Scientist: The target is peptide deformylase from Elusimicrobium minutum, an enzyme that removes the formyl group from newly made proteins. The site combines a patch of strands with neighboring loops and a bit of helix.

The target sequence is: MAVRRIVKYGEDILRQKLKPVDFKTLEPQLDAILQDMHDTCMSFQGAGLSANQIGLTHRIAMIFIPEKTPKGEAQKFKRYVVINPVIVSKKGCVTDEEGCLSLPGLWVEIERAESIVVHCLNEKGLPVEIHAKGFLAKALQHEIDHLDGKIFIDHADPKLKPEIKKELKKLSKNWS

The starting nanobody, numbered sequentially rather than by an antibody scheme, is: EVQLVESGGGLVQAGGSLRLSCVASGISSLSIVVAWYRQPPGNERDWVATIIDDATWYADSVKGRFTVSRDNAKNTLYLQMNSLEPEDTATYYCWDHGEDIWGQGTLVTVSS

Here is the predicted structure of the unmutated complex.
Amino acid sequence: MAVRRIVKYGEDILRQKLKPVDFKTLEPQLDAILQDMHDTCMSFQGAGLSANQIGLTHRIAMIFIPEKTPKGEAQKFKRYVVINPVIVSKKGCVTDEEGCLSLPGLWVEIERAESIVVHCLNEKGLPVEIHAKGFLAKALQHEIDHLDGKIFIDHADPKLKPEIKKELKKLSKNWS
Amino acid sequence: EVQLVESGGGLVQAGGSLRLSCVASGISSLSIVVAWYRQPPGNERDWVATIIDDATWYADSVKGRFTVSRDNAKNTLYLQMNSLEPEDTATYYCWDHGEDIWGQGTLVTVSS
């Protein structure tokens, strides 16, 4: 339906822990919410988006995993929609660079669990158990953090946090 | 203030049953997302069961033996534990996702 403004670092909603919502209450407006999240994430070429990044308070996140796409065709994605998600198991460690649409231009090495198990509802309100590794595990942890009022730099090495904040002040001058 | 209180633990022989309760106070209702965890002696806290809305999930080690449920009118989360094994010995905790709070735990000891 519409591309929405992406909430930026420093805005209060990024620090709000979103409460789970009853699916029956959510369902009448769900298609509109998902369309706005989809259009916004795709327009900014993001790998995922949480509802609070567009100013909504529903516990919904969306993730796009690239699929193998023939040359000359538009990139296709497998879309994951997670409603009321909770991570119930974490195993292993991996460190990789992360960025975020809400902190444009900042890339930081972040430690995450290597594999996770997530319980959630899908867009049809059906129960899903997701066993994730690799990029999907990283993306799920990143997006579920947003729903909990956490951002990826919260996981950064504490020694680097003052430097990260200084860099954010510099970068934010160019955010529109 | 918001609190979760577990009860129903105790000593039981292998093959026995217990029903754990987790009563929430200081809030009008339990979160849509609630769970049971357990911590065996000397080990990390492990996930046992999840409820999201009307959907339930169970760890493989307890499937078919444990049943999670809730009574929203009583703000109570339940864990019915049947066919208990010595490996089920642990302190059992309930967790309310919405308030991000844990109970203090109730000890279950399963003797052989």

Colleague: All structures and effects of replacements here are computed, not measured. Initially, binder Trp47 and CDR2 residues Thr50, Ile52, Ala55 and Trp57 cover the target's strands around His119 and Pro127. CDR1 residues Ile32 and Val33 meet target Pro20, while CDR3 reaches target Lys17, Lys19, Arg59 and Val86.

Scientist: What does p.Ile52Leu, in CDR2, do to binding?

Colleague: It leaves predicted binding about unchanged, so the starting design stays. Isoleucine rests against target His119 and Leu121, leucine against Cys120 and Leu121. Binder Asp53 loses a hydrogen bond and His97 gains contact with target Val86. Either hydrophobic shape seems acceptable here.

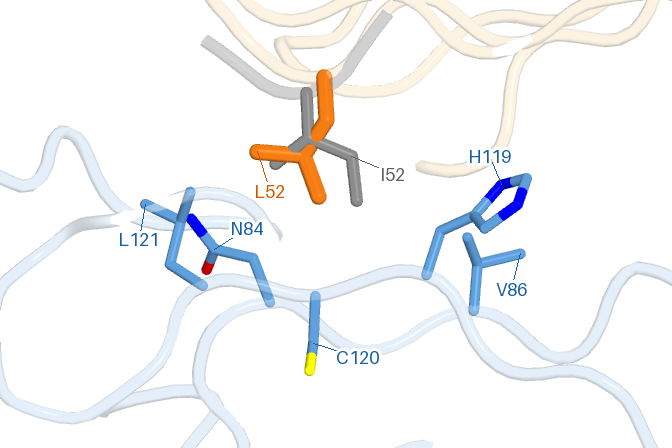
Binder p.Ile52Leu near target His119, Cys120 and Leu121, with the old side chain gray, the new one orange and target residues blue. Each close-up shows one of several predicted models, with close polar atoms joined by dashes; the text follows the consensus of the predictions, so the two can differ.

Scientist: Following p.Ala55Leu + p.Trp57Asn, both in CDR2, how does the binder compare?

Colleague: It is predicted to bind far worse, with no reliable placement on the target. Ala55 normally touches target Pro127, and Trp57 spreads across His119, Cys120 and Pro127 through Glu129. Leucine may crowd, or asparagine may cover too little; the pair cannot tell us which.

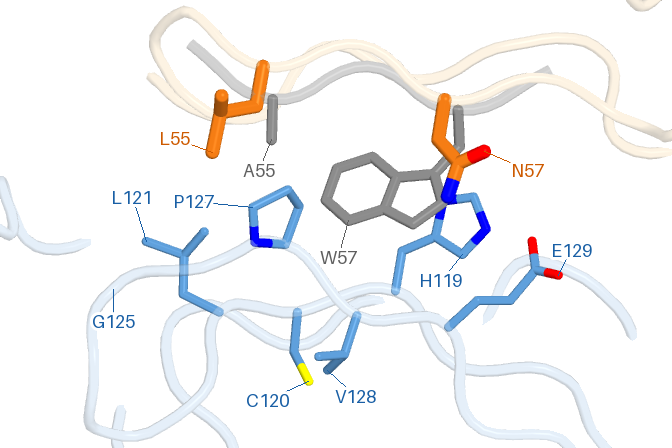
Binder p.Ala55Leu + p.Trp57Asn with target His119, Pro127, Val128 and Glu129.

Scientist: Does binding get better or worse with p.Val33Phe + p.Asp53Thr, in CDR1 and CDR2?

Colleague: Much worse, most likely, and again the predicted arrangement is uncertain. Val33 ordinarily sits against target Pro20 and Val86, where a ring might not fit. Asp53 hydrogen bonds to the target's Phe23 backbone, which threonine might not manage.

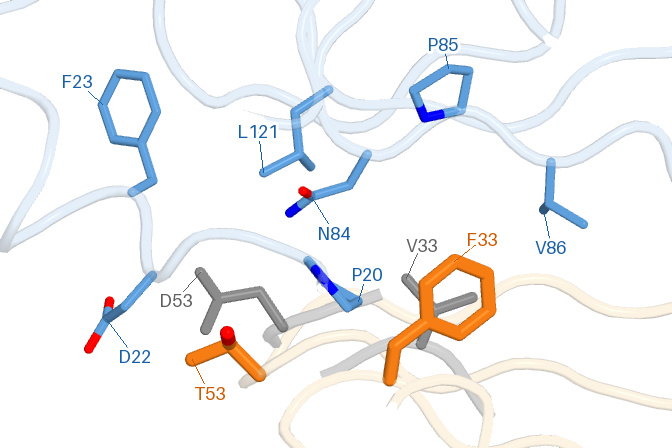
Binder p.Val33Phe + p.Asp53Thr near target Pro20, Phe23 and Val86.

Scientist: Should p.Asp53Gln be avoided?

Colleague: No, it boosts predicted binding and becomes the best design so far. Aspartate puts a negative charge beside the target's negative Asp22. Neutral, longer glutamine hydrogen bonds to Asp22 instead, keeps the Phe23 backbone bond and lies against both residues. Turning repulsion into a polar partnership probably explains the gain.

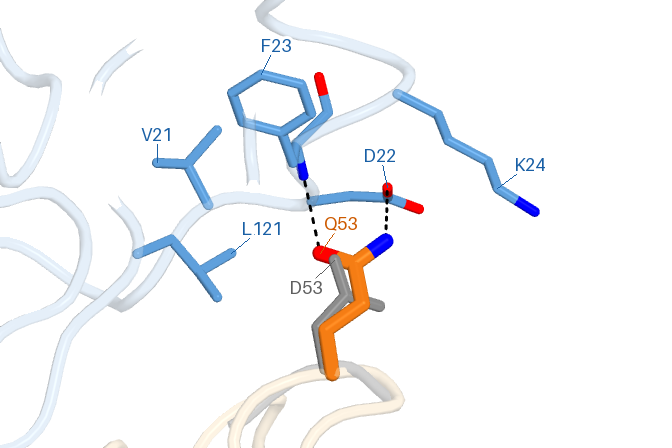
Binder p.Asp53Gln beside target Asp22 and Phe23.

Scientist: Does p.Gln53Gly leave the target bound more firmly than the best design so far does?

Colleague: No, far less firmly in the prediction, so glutamine stays. Glycine gives up the hydrogen bonds and packing at target Asp22 and Phe23. Merely removing the charge is apparently insufficient; the side chain needs to engage the target.

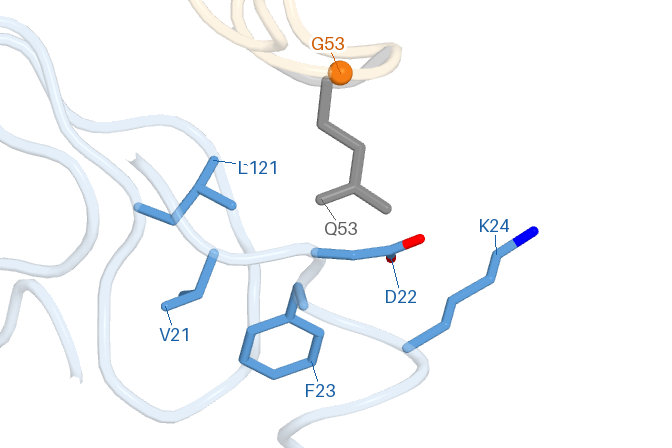
Binder p.Gln53Gly beside target Asp22 and Phe23.

Scientist: After p.Ser31Arg + p.Ala55Leu, in CDR1 and CDR2, does the binder attach better?

Colleague: No, it is expected to attach much less well, and no dependable complex emerges. Ser31 only grazes target Pro20, and Ala55 rests on Pro127. Both variants containing Leu55 fare badly, which suggests limited room there, though neither isolates it.

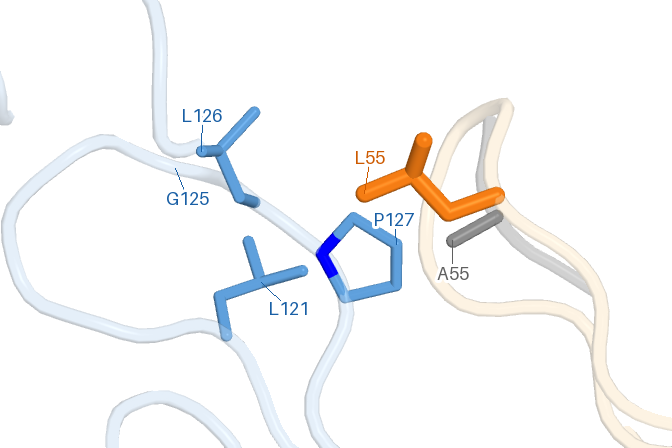
Binder p.Ala55Leu near target Leu121 and Pro127.

Scientist: Explain what p.Gly98Ile, in CDR3, does.

Colleague: It impairs predicted binding. Glycine just brushes target Lys17, Lys19 and Pro20. Isoleucine presses against Lys19 and Pro20, but binder Glu99 loses its salt bridge to Lys19, and Gln53 its packing on Phe23. The added bulk seems to displace more useful interactions.

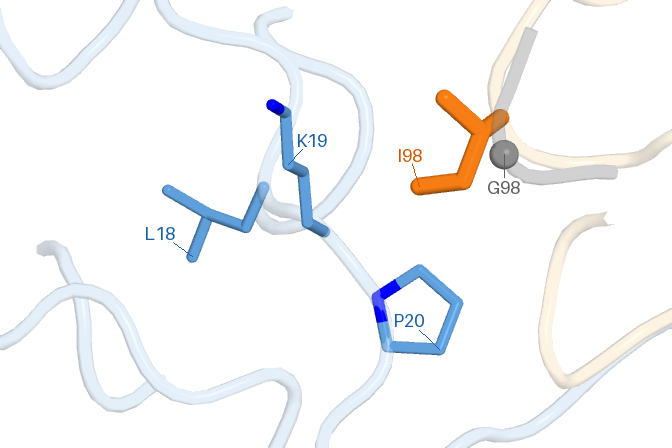
Binder p.Gly98Ile beside target Lys19 and Pro20.

Scientist: How does p.Ile52Val + p.Gln53Phe compare with the best design so far?

Colleague: Its modelled binding is far worse. The shorter valine leaves target His119, Cys120 and Leu121 and scarcely reaches Asn84. Phenylalanine lies along target Pro20 through Asp22 but cannot reproduce glutamine's hydrogen bonds. The Glu99 salt bridge also disappears. Either replacement could be responsible.

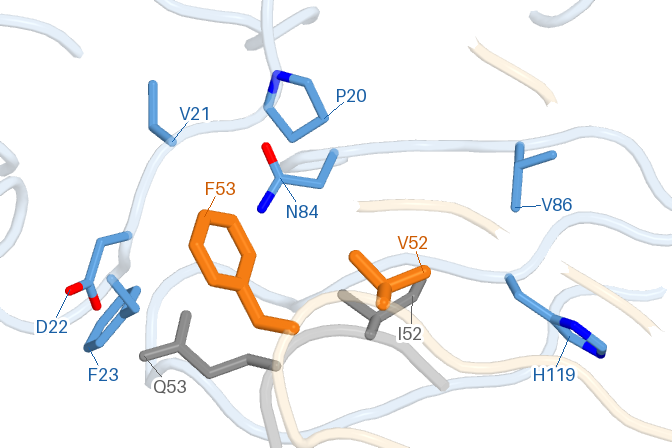
Binder p.Ile52Val + p.Gln53Phe near target Asp22, Phe23, Asn84 and His119.

Scientist: Is binding better or worse with p.Glu99Leu + p.Asp100Gly, in CDR3?

Colleague: Far worse, the prediction says. Binder Glu99 and Asp100 form salt bridges with target Lys19 and Lys17 respectively, whereas neither new residue holds a steady contact. This positively charged loop seems to want acidic partners, though their separate contributions are unresolved.

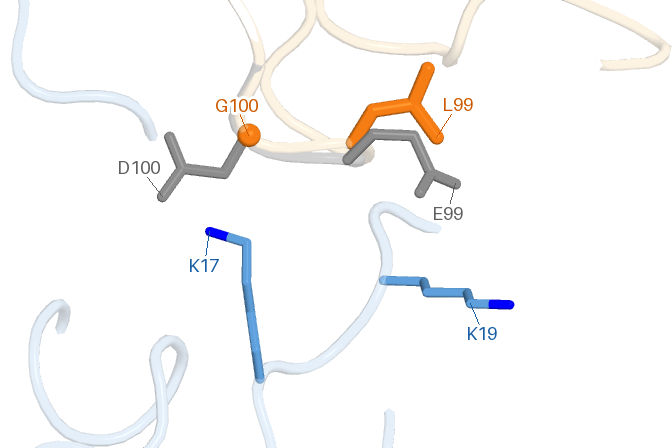
Binder p.Glu99Leu + p.Asp100Gly with target Lys17 and Lys19.

Scientist: Should p.Trp57Phe + p.His97Asn, in CDR2 and CDR3, be avoided?

Colleague: No, predicted binding improves, and both join Gln53 in the best design so far. Phenylalanine keeps tryptophan's contacts with target His119 and Pro127 but drops Val128 and Glu129. Asparagine keeps histidine's backbone bond to target Lys17 and contact with Pro20, but leaves Arg59 and Val86. Binder Thr50 also loses its hydrogen bond to His119. These losses don't explain the gain, and neither replacement can take the credit alone.

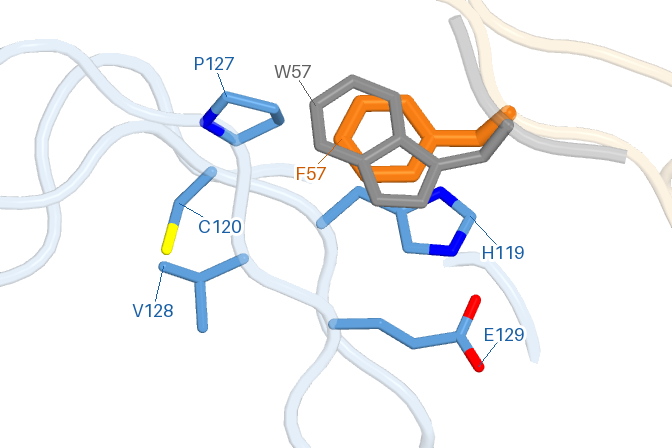
Binder p.Trp57Phe near target His119, Pro127, Val128 and Glu129.

Scientist: Does p.Asp54Ala + p.Phe57Leu, in CDR2, hold the target more firmly?

Colleague: No, the computed hold is much weaker. Position 54 has no lasting target contact either way. Leucine retains target His119 but loses Pro127, and binder Ile52 slips off His119. A flat ring may span this surface better, although losing the aspartate could matter too.

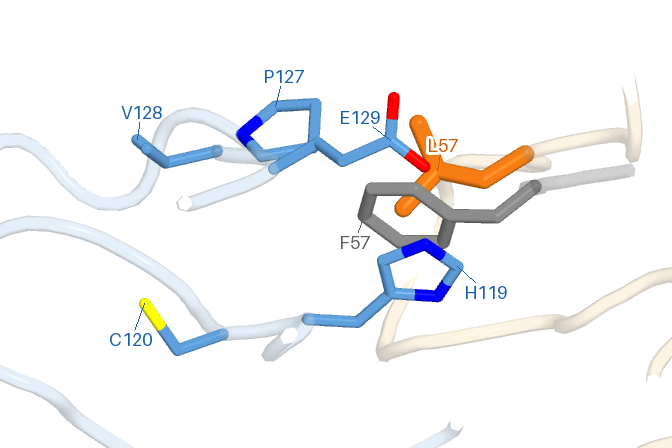
Binder p.Phe57Leu near target His119 and Pro127.

Scientist: After p.Gly98Met, does the binder attach better than before?

Colleague: No, less well in the prediction. Like isoleucine, methionine settles on target Lys19 and Pro20, which glycine hardly touches, and the Glu99 salt bridge breaks. Binder Asn97 and Asp100 also lose packing. Even a flexible side chain appears to disturb this stretch of CDR3.

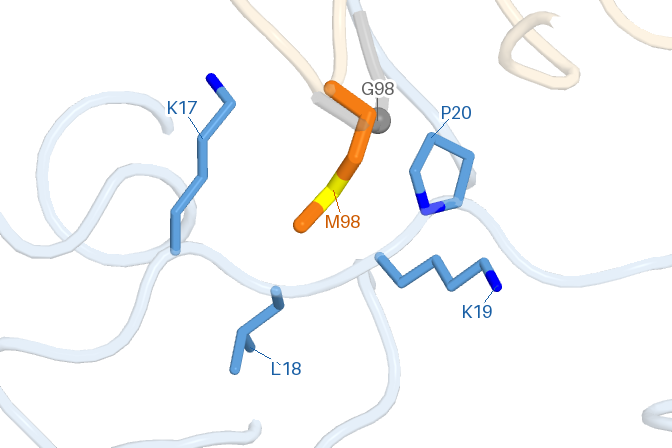
Binder p.Gly98Met beside target Lys17, Lys19 and Pro20.

Scientist: What is the effect of p.Phe57Arg?

Colleague: It greatly impairs predicted binding. Arginine still touches target His119, but trades the ring's packing on Pro127 for a hydrogen bond to that residue's backbone. This suggests that aromatic cover over the proline is worth more than a polar link.

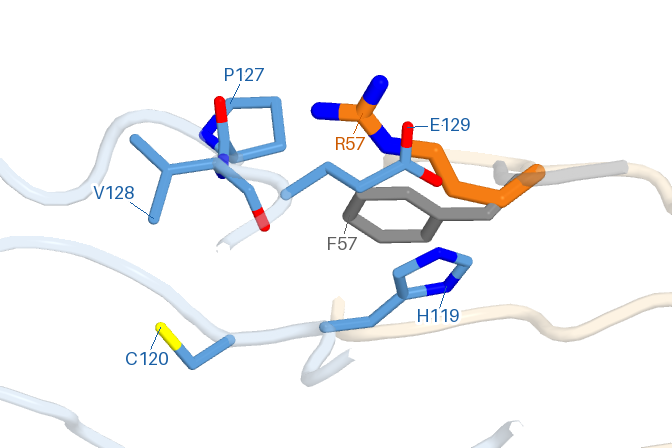
Binder p.Phe57Arg near target His119 and Pro127.

Scientist: Following p.Ile32Val + p.Asp100Tyr, in CDR1 and CDR3, how does the design compare?

Colleague: It is expected to bind far worse. Valine keeps isoleucine's contacts with target Pro20 and Asp22 and adds Val21. Tyrosine lies against target Lys17, as aspartate now does. The contacts offer no clear explanation, although losing a negative charge near that lysine could contribute.

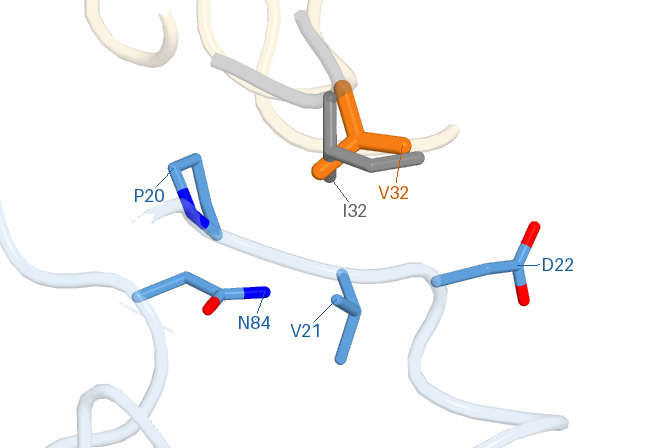
Binder p.Ile32Val near target Pro20, Val21 and Asp22.

Scientist: Does binding get worse or better with p.Asp54Ile?

Colleague: Much worse, most likely. Neither residue keeps steady contact with the target, though neighboring binder Gln53 loses its packing on Asp22. The effect may be indirect: aspartate could support the CDR2 turn or provide favorable charge near target Lys24.

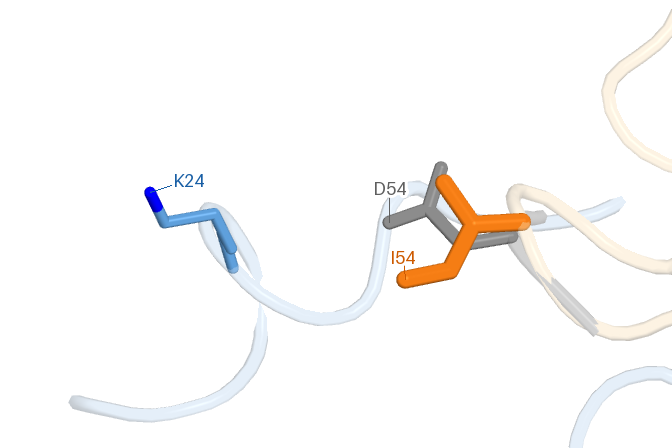
Binder p.Asp54Ile with target Lys24.

Scientist: Should p.Val33Pro + p.Thr50Asp, in CDR1 and CDR2, be avoided?

Colleague: Yes, predicted binding drops sharply. Proline keeps valine's contact with target Val86 but loses Pro20. Aspartate hydrogen bonds to target His119, which threonine only skims. Meanwhile, binder Ile32 leaves Pro20 and Asp22, and Gln53 loses its bond to Asp22. Proline may distort CDR1, or the new charge may be poorly accommodated.

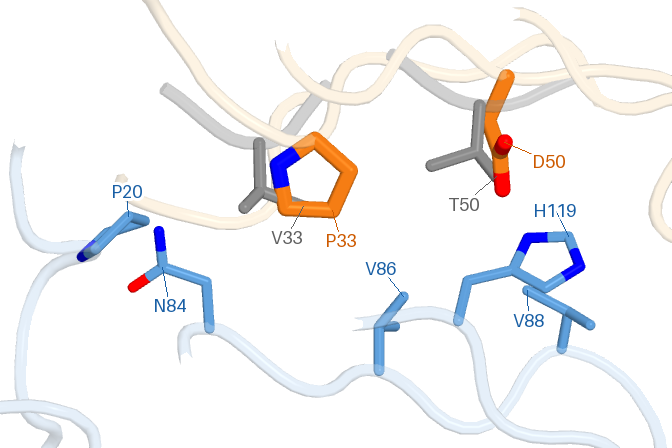
Binder p.Val33Pro + p.Thr50Asp near target Pro20, Val86 and His119.

Scientist: Does p.Thr50Asn leave the target bound more firmly?

Colleague: Yes, more firmly by prediction, making this the best design so far. Threonine is only in glancing contact with target Val86, Val88 and His119. Asparagine hydrogen bonds to His119 without adding charge, and binder Gln53 gains contact with Leu121. The amide probably suits this spot, but a bond to His119 is no guarantee, since several poorer variants have one too.

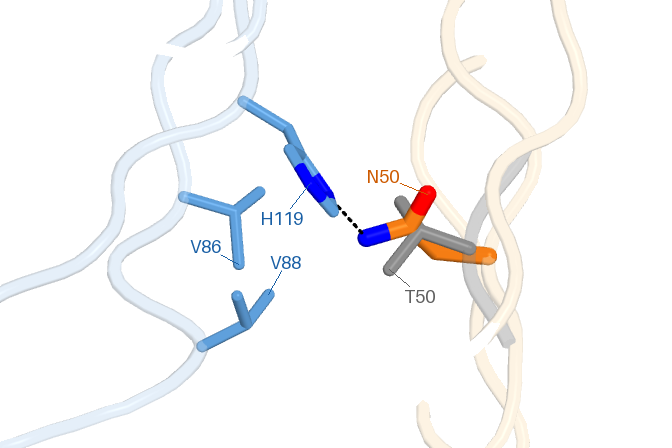
Binder p.Thr50Asn near target Val86, Val88 and His119.

Scientist: After p.Asn97Gln + p.Gly98Thr, in CDR3, does the binder attach better?

Colleague: No, it is modelled to attach less well. Glutamine hydrogen bonds to target Arg59 but gives up asparagine's contacts with Lys17 and Pro20. Threonine leans on target Lys19, and the Glu99 salt bridge vanishes, as with the other replacements of Gly98. Both changes may contribute.

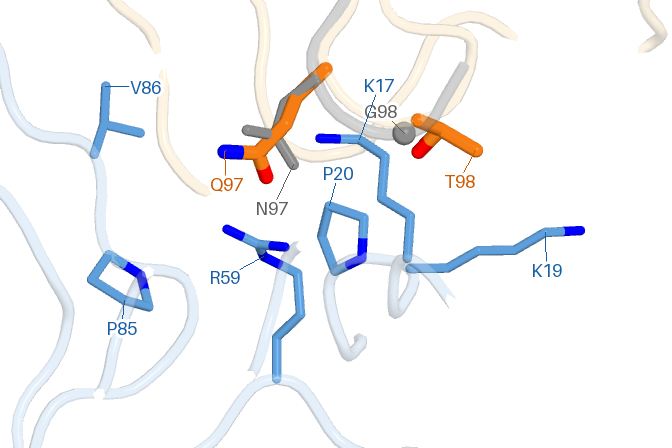
Binder p.Asn97Gln + p.Gly98Thr near target Lys17, Lys19, Pro20 and Arg59.

Scientist: Which design is best overall?

Colleague: The one carrying p.Thr50Asn + p.Asp53Gln + p.Trp57Phe + p.His97Asn. It is predicted to bind far better than the start, with a confidently modelled interface.

Its sequence is: EVQLVESGGGLVQAGGSLRLSCVASGISSLSIVVAWYRQPPGNERDWVANIIQDATFYADSVKGRFTVSRDNAKNTLYLQMNSLEPEDTATYYCWDNGEDIWGQGTLVTVSS

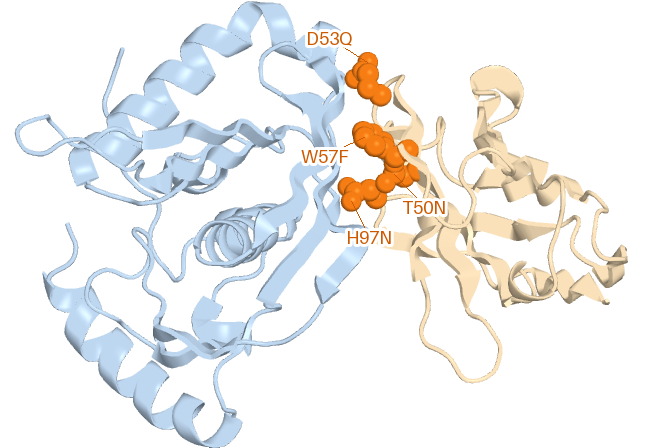
The final complex, with the target pale blue, the binder pale orange and side chains that differ from the start as orange spheres.

Scientist: So what does this target want from a binder?

Colleague: On the target's strands, the predictions favor hydrophobic cover with a neutral hydrogen bond partner. Binder Trp47 and Trp95 cover Val88 and Val86, isoleucine or leucine at binder position 52 meets Leu121, and Asn50 bonds to His119. An aromatic ring at binder position 57 spans His119 and Pro127, probably best with a small residue at 55.

Along the target's Lys17 to Phe23 stretch, they favor glutamine at binder position 53 for Asp22 and the Phe23 backbone, with Ile32 and Val33 packing nearby. In CDR3 they favor Asn97 by target Lys17 and Pro20, glycine at 98, and acidic residues at 99 and 100 facing the lysines.

They argue against a negative charge facing target Asp22, glycine at binder position 53, arginine at 57 and bulk at 98. They also favor keeping binder Asp54, even though it has no steady contact with the target.